# Side-chain swaps in a minibinder against a Chloroflexota response regulator

The starting design is a helical minibinder of 67 residues. It lies against a response regulator from an unclassified Chloroflexota bacterium, possibly just one domain of that protein. All structures and binding outcomes here are model outputs, and none has been measured.

Target sequence: MGARHVPLHALHERAGLPPSSGSPFRRVKRVLVAEDDPDTATAIKEALEEHLPITVDHVTNGALVLDHISALETDPDLVILDVSMPGLNGIDVFDLLRASASFIHVPVLFLTATPDRAEQASARFGTSSVMAKPFDCDALVRRVDDLLARATRVA

Starting binder: MKAEEWEEILIYLFRLVIQNPGNIEFIKAVIRILERFKEENRGDPELVKLFRAFYEVFEEILKEEQQ

Backbone model:
């Protein structure tokens, strides 16, 4: 029951408004960020929402990711996972998502603070799925935009 | 991290496992995660005991699902 939020498009539907108050040609995409550092999470949310027509949700630890996704009306279009979260780290969350039949196709971007973890993640997941912290905001926006475009073409 | 915070994660994983009966791959992923938790915290006997208790529960569920 807890912190389930009504997504913006569901609110529009209940009020008799069309989905998305911006463009009638595009559905607002949703990105979920799992990041335990609130300053980093805020920076990601602000950079992405300022430059892309998306909604960014944030959870503070890996254990909240699957519960959050299950509460949404539609799966997120991208999940951004901090590899260095305490407890369930970003790799753990990825493994759980891929073991879940409902979420096996949700795209993931890993954030990592260390060269060793970046190298290991890139070797396993591809360099386009990994970004180092601290990140350049323009680079983050471009990477997320590219990943969202790829996810739309998968049918 | 404190034992209480670890407990919250483990209880959450348990809830996910029991709410998705028959998902053997999910249970296996959880068991691998617990093995890492134990290894990384082997210097903390209280945490090792906590992880072992949940590990045994998940292993039991896995065995039942594989039969």
């Amino acid at each position: 029951m807890g912190a389930r939020h009504v997504p913006l498009h569901a609110l529009h539907e209940r009020a008799g408004l069309p989905p998305s108050s911006g463009s009638p040609f595009r559905r607002v995409k949703r990105v979920l960020v799992a990041e335990d550092d609130p300053d980093t999470a805020t920076a990601i949310k602000e950079a992405l929402e300022e430059h892309l027509p998306i909604t960014v949700d944030h959870v503070t630890n890996g254990a909240l990711v699957l519960d959050h996704i299950s509460a949404l009306e539609t799966d997120p279009d991208l999940v951004i996972l901090d590899v260095s979260m305490p407890g369930l780290n970003g790799i753990d969350v990825f493994d759980l998502l891929r073991a879940s039949a409902s979420f096996i196709h949700v795209p993931v971007l890993f954030l990592t603070a260390t060269p060793d973890r970046a190298e290991q993640a890139s070797a396993r997941f591809g360099t386009s799925s990994v970004m180092a912290k601290p990140f350049d905001c323009d680079a983050l926006v471009r990477r997320v935009d590219d990943l969202l475009a790829r996810a739309t073409r998968v049918a | 991290m404190k034992a209480e915070e670890w407990e919250e994660i483990l209880i959450y994983l348990f809830r996910l496992v029991i709410q998705n009966p028959g998902n053997i791959e999910f249970i296996k992923a959880v068991i691998r995660i617990l093995e890492r938790f134990k290894e990384e915290n082997r210097g903390d006997p209280e945490l090792v005991k906590l992880f072992r208790a949940f590990y045994e529960v998940f292993e039991e569920i896995l065995k039942e699902e594989q039969q």

Residues belong to the binder unless labelled as the target's. On helix 1, I9 and L13 lean on target L88, while Y12 hydrogen-bonds to the backbone of target A63. On helix 2, F26 covers target L66, L96 and A99, I33 meets target L88, D92 and L96, and R36 forms a salt bridge with target D92. Between these helices, N23 hydrogen-bonds to the backbone of target A99. M1, W6, I9 and F37 gather around target G87.

Each design is built from, and compared with, the best so far, called the incumbent.

## Design 1

With N20->E/F26->I, predicted affinity improves. Loop residue 20, previously free, now grazes target S100. The smaller I26 keeps only target A99, but L16 gains target L96 and E25 gains target A99. Neighbours may thus compensate for the missing ring, though neither swap can be credited alone. This design becomes the incumbent.

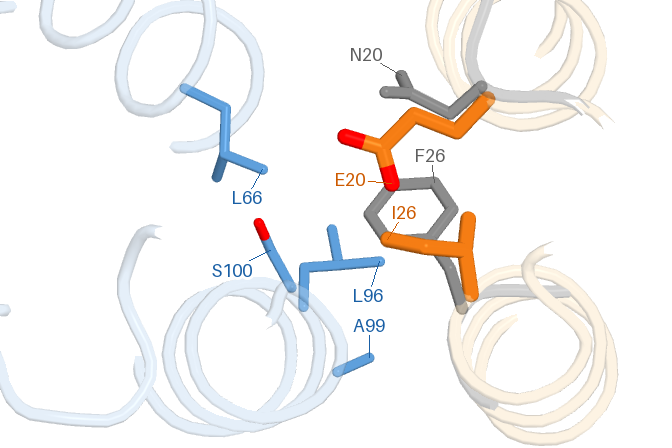
F26->I and N20->E near target L66, L96, A99 and S100, with old side chains gray, new ones orange and target residues blue. In every panel, a dashed line is a polar contact in that particular model; some don't hold up in repeat predictions, and the text doesn't count them.

## Design 2

Modelled binding with Y12->N/I33->T worsens sharply. Y12 had rested on target A63, D67 and L88, and I33 on target L88, D92 and L96. The variant cannot be placed reliably, plausibly because small polar side chains cover these largely nonpolar surfaces poorly.

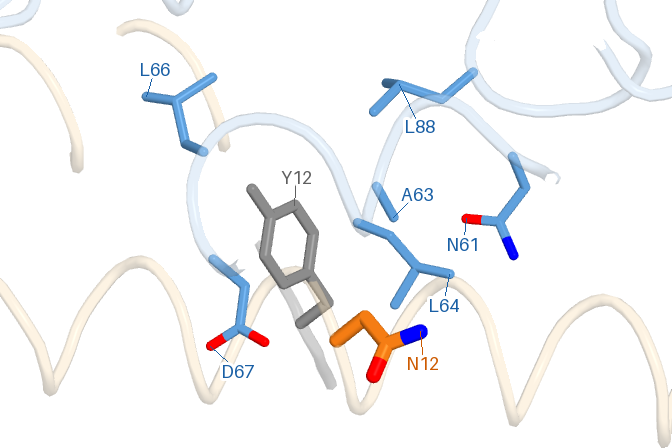
Y12->N with target A63, L66, D67 and L88.

## Design 3

Against the target, M1->Q/Y12->F/I26->W makes for a worse predicted binder. Q1 only skims target P86 and G87, where methionine sat closely, and F12 loses target D67. W26 adds target L66, L96 and S100, so broader contact there does not guarantee an overall gain.

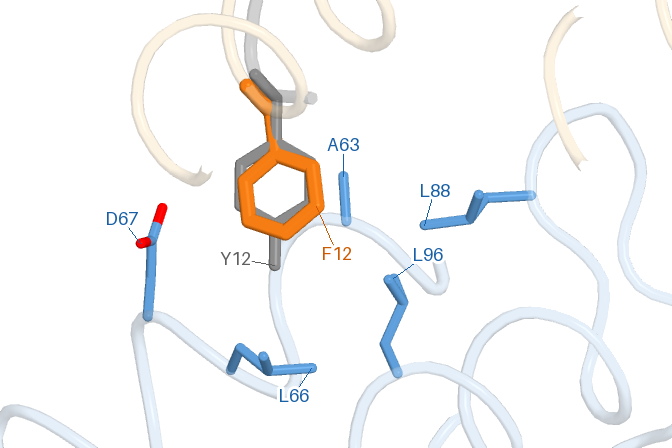
Y12->F with target A63, D67 and L88.

## Design 4

Y12->I/R36->K is predicted to leave binding about as tight as the incumbent's. I12 keeps target A63 and D67 but releases target L88. K36 preserves the salt bridge to target D92 while losing arginine's hydrogen bond to the target G87 backbone. Neither the ring nor that bond appears essential. The incumbent stays.

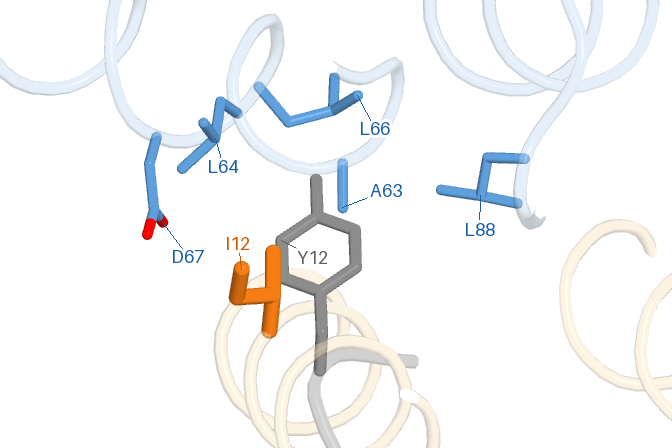
Y12->I with target A63, D67 and L88.

## Design 5

The computed verdict on I26->V/F37->L is reduced binding. V26 still reaches target A99, but L37 loses the ring's contact with target G87, and I33 slips off target L88. Glycine leaves its backbone exposed, which a flat ring may cover better than leucine.

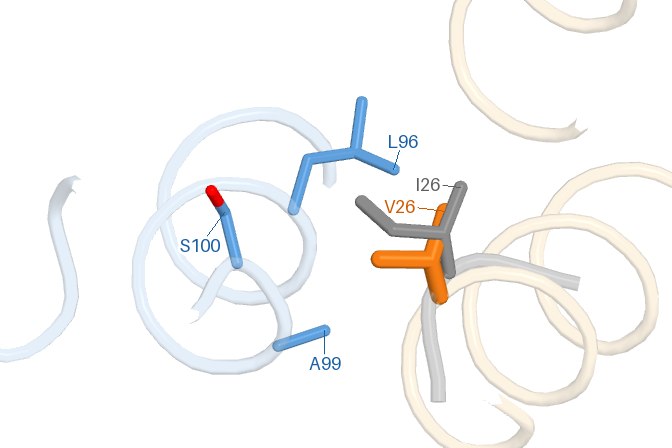
I26->V with target L96, A99 and S100.

## Design 6

With R15->K/I26->Y, predicted affinity falls steeply. R15, on helix 1, had formed a salt bridge with target D67, which the shorter lysine fails to keep. Y26 extends from target A99 to target L96 and S100. The lost bridge is a plausible cause, though the swaps are not separated.

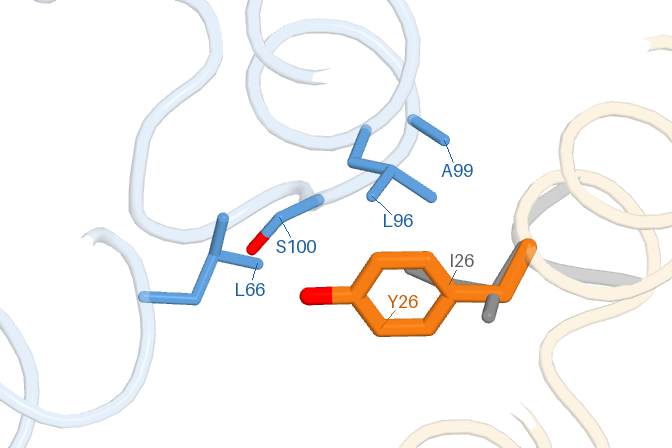
I26->Y with target L96, A99 and S100.

## Design 7

Modelled binding with L13->W/R15->V worsens greatly, and no dependable binding arrangement emerges. Valine cannot pair with target D67 as arginine did, and tryptophan may be too large for leucine's place beside target L88.

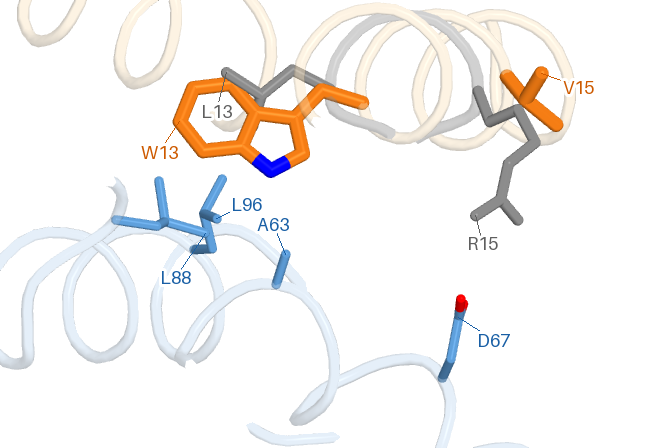
L13->W and R15->V, laid onto the earlier design's pose, with target D67 and L88.

## Design 8

R15->E/E25->Q/F37->Y makes for a worse predicted binder. Q25 keeps target A99, and Y37 hydrogen-bonds to the target G87 backbone as R36 stops doing so. E15 loses the bridge to target D67 and may be repelled by its like charge.

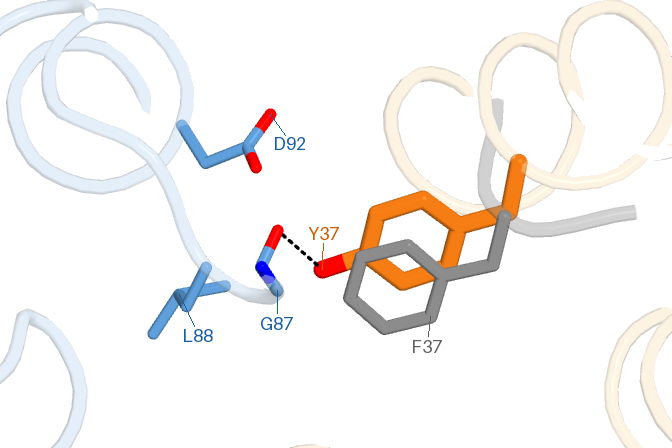
F37->Y with target G87, L88 and D92.

## Design 9

A29->H/F37->T is expected to bind far more loosely than the incumbent. On helix 2, A29 had lightly met target D95, L96 and A99, whereas H29 contacts only the aspartate. T37 leaves target G87, and Y12 loses target L88. Both a poor histidine fit and the missing ring could contribute.

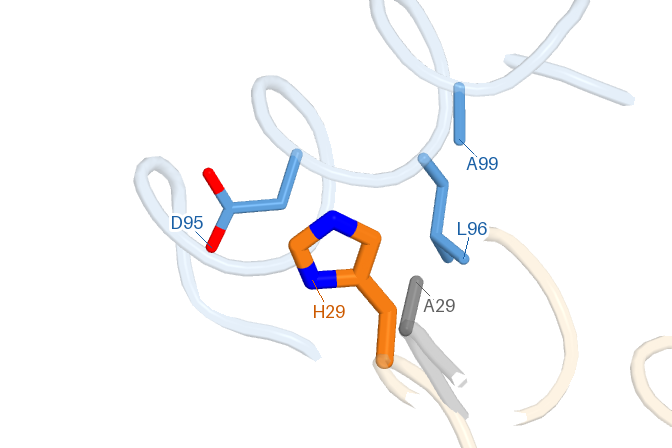
A29->H with target D95, L96 and A99.

## Design 10

The computed verdict on Y12->H/I33->V/R36->L is greatly reduced binding. The binder adopts a different pose, with H12 hydrogen-bonding to target D92, V33 moving to target L66 and D67, and L36 brushing target F103. Removing a salt bridge while altering two nonpolar contacts probably undermines the original orientation.

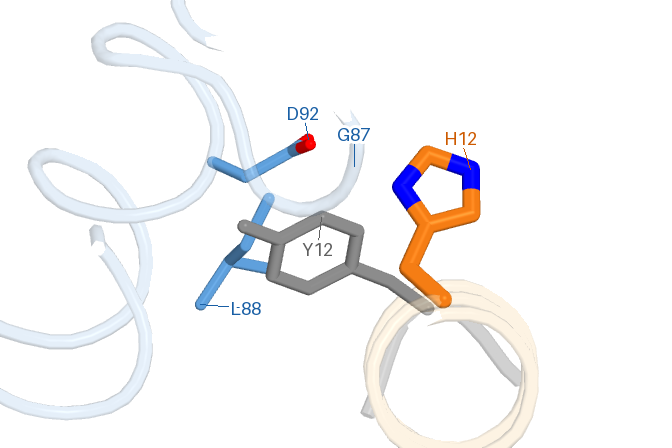
Y12->H, with the old binder laid onto the new pose, near target G87, L88 and D92.

## Design 11

With R15->K/K38->I/F51->Y, predicted affinity drops a long way. This time K15 retains the bridge to target D67, and positions 38 and 51 (helices 2 and 3) make no lasting target contact before or after. Only L16's contact with target L66 disappears, which hardly explains so large a loss.

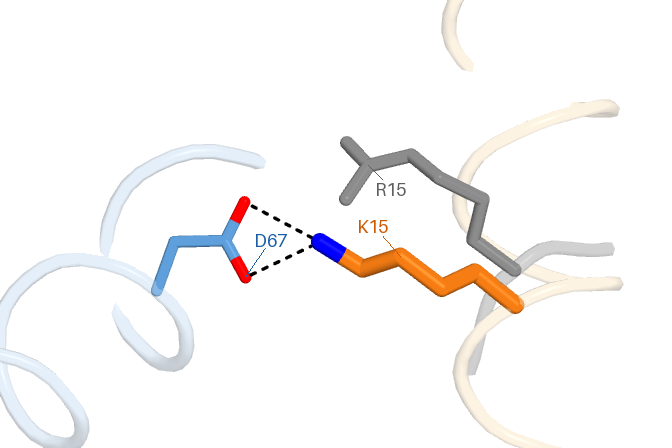
R15->K with target D67.

## Design 12

Modelled binding with Y12->I/Q19->R/A29->V improves. I12 again keeps target A63 and D67, and R19 edges toward target S70, where glutamine made no lasting contact. V29 settles against target D95 and L96, which alanine only skimmed, and E20 gains a hydrogen bond to the target A101 backbone. Since Y12->I was part of the neutral Design 4, the gain may come from position 19 or 29. All three swaps enter the new incumbent.

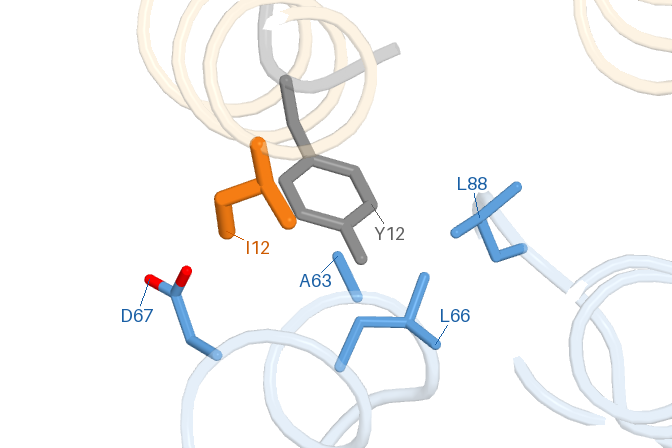
Y12->I with target A63, L66, D67 and L88.

## Design 13

L13->M/E25->W makes for an essentially unchanged predicted binder. Flexible M13 rests on target L88, where leucine lightly met target L66, L88 and L96. W25 only grazes target A99, as glutamate did, suggesting a peripheral position. The incumbent stays.

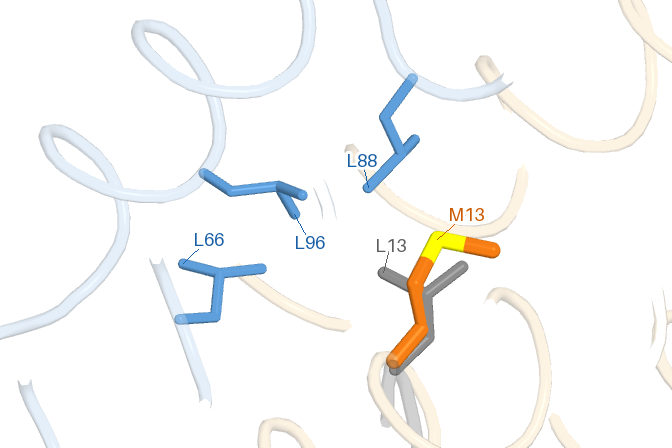
L13->M with target L66, L88 and L96.

## Design 14

R19->E/R36->A is predicted to loosen binding. E19 stays marginally in touch with target S70, A36 gives up the salt bridge to target D92, and E20 loses a hydrogen bond to target S102. Removing two positive charges and adding a negative one probably suits this aspartate-bearing face poorly.

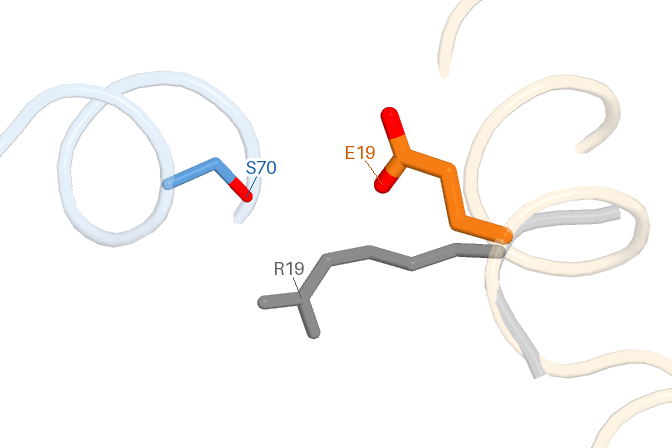
R19->E, with the old binder laid onto the new pose, near target S70.

## Design 15

The computed verdict on I9->V/E25->D is about unchanged binding. V9 still reaches target A63 and L88, and D25 still skims target A99. Both shorter side chains seem sufficient, but the incumbent stays.

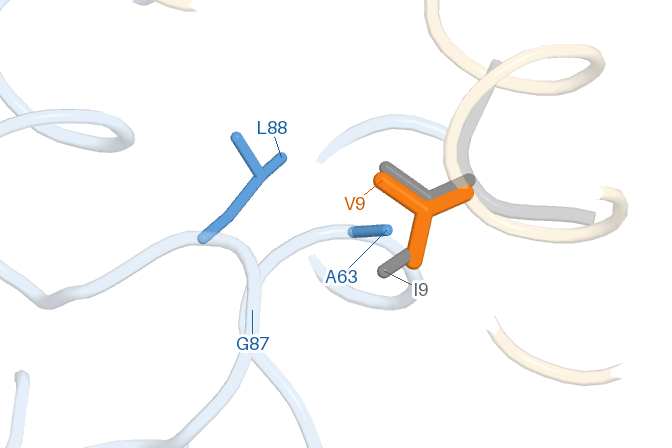
I9->V with target A63, G87 and L88.

## Design 16

With L13->F/E20->R, predicted affinity worsens markedly. E20 had hydrogen-bonded to target S100 and S102 and to the backbone of target A101 and S102. R20, a donor rather than an acceptor, keeps only the bond to target S100. F13 meets target L88, but I9 and L16 lose target L88 and L96 respectively, perhaps through crowding.

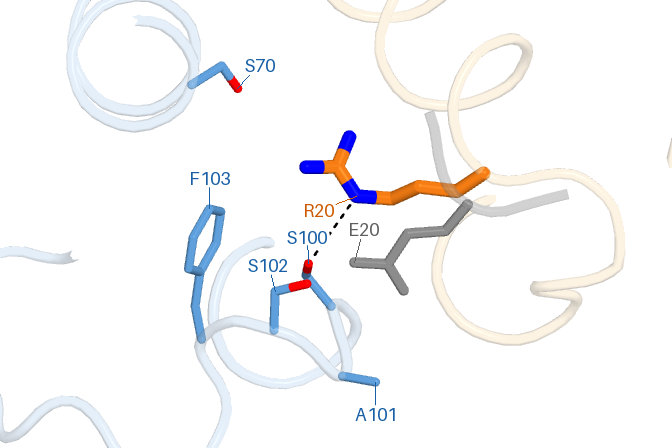
E20->R with target S100, A101 and S102.

## Design 17

Modelled binding with E25->Q/R36->K holds about level. Q25 remains at the fringe of target A99, and K36 keeps the bridge to target D92, again suggesting that either positive side chain serves. E20 loses its bonds to target S102 without evident cost. The incumbent stays.

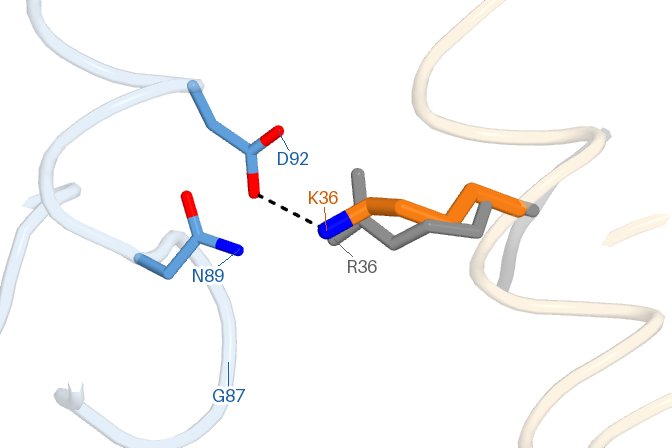
R36->K with target G87, N89 and D92.

## Design 18

L16->S/I26->Y makes for a better predicted binder. S16 keeps target L66 but vacates target L96, which Y26 now covers along with target A99 and S100. R19 gains a salt bridge to target D67 and a hydrogen bond to target S70. Tyrosine also appeared in Design 6, with the opposite outcome. Here the smaller residue 16 may make room for the ring, though the retained R15 and the swaps from Design 12 could also matter. Both swaps are kept.

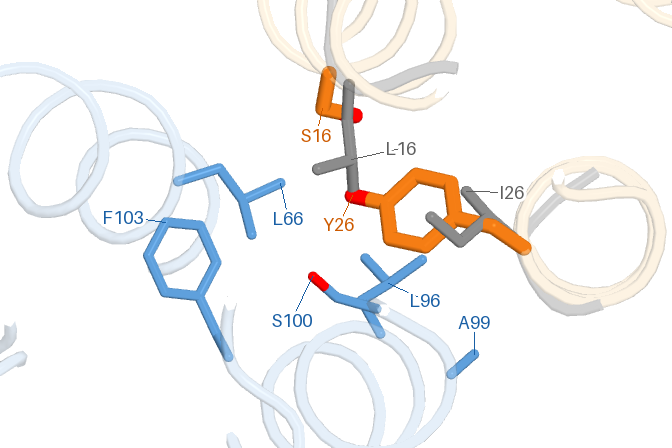
I26->Y and L16->S with target L66, L96, A99 and S100.

## The final design

Design 18 is the best overall, with a confidently modelled interface and far better predicted binding than the start. It carries Y12->I/L16->S/Q19->R/N20->E/F26->Y/A29->V.

Final binder: MKAEEWEEILIILFRSVIREPGNIEYIKVVIRILERFKEENRGDPELVKLFRAFYEVFEEILKEEQQ

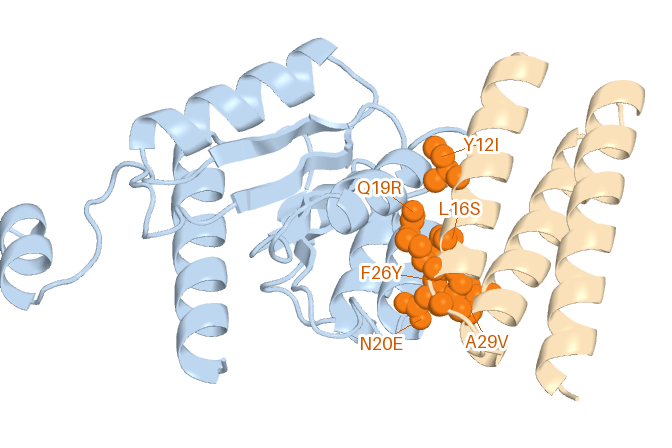
The final complex, with the target pale blue, the binder pale orange and side chains that differ from the start as orange spheres.

## What the predictions favor

Every design changes several residues, so individual preferences remain inferences. The predictions favor nonpolar cover over target A63, L66, L88 and L96: isoleucine or valine at 9, isoleucine or tyrosine at 12, leucine or methionine at 13, valine at 29 and isoleucine at 33. Tyrosine at 26 does best alongside serine at 16, and phenylalanine at 37 covers target G87.

Around this core, they favor arginines at 15 and 19 facing target D67, and arginine or lysine at 36 facing target D92. Glutamate at 20 and asparagine at 23 supply hydrogen bonds to the target stretch from A99 to A101. Position 25 tolerates varied side chains.

The changes to avoid are those seen only in designs with weaker predicted binding: replacing R15, even with lysine; aromatic rings at 13; asparagine or histidine at 12; histidine at 29; smaller residues at 33 or 37; charge reversal at 19 or 20; and loss of the positive charge at 36.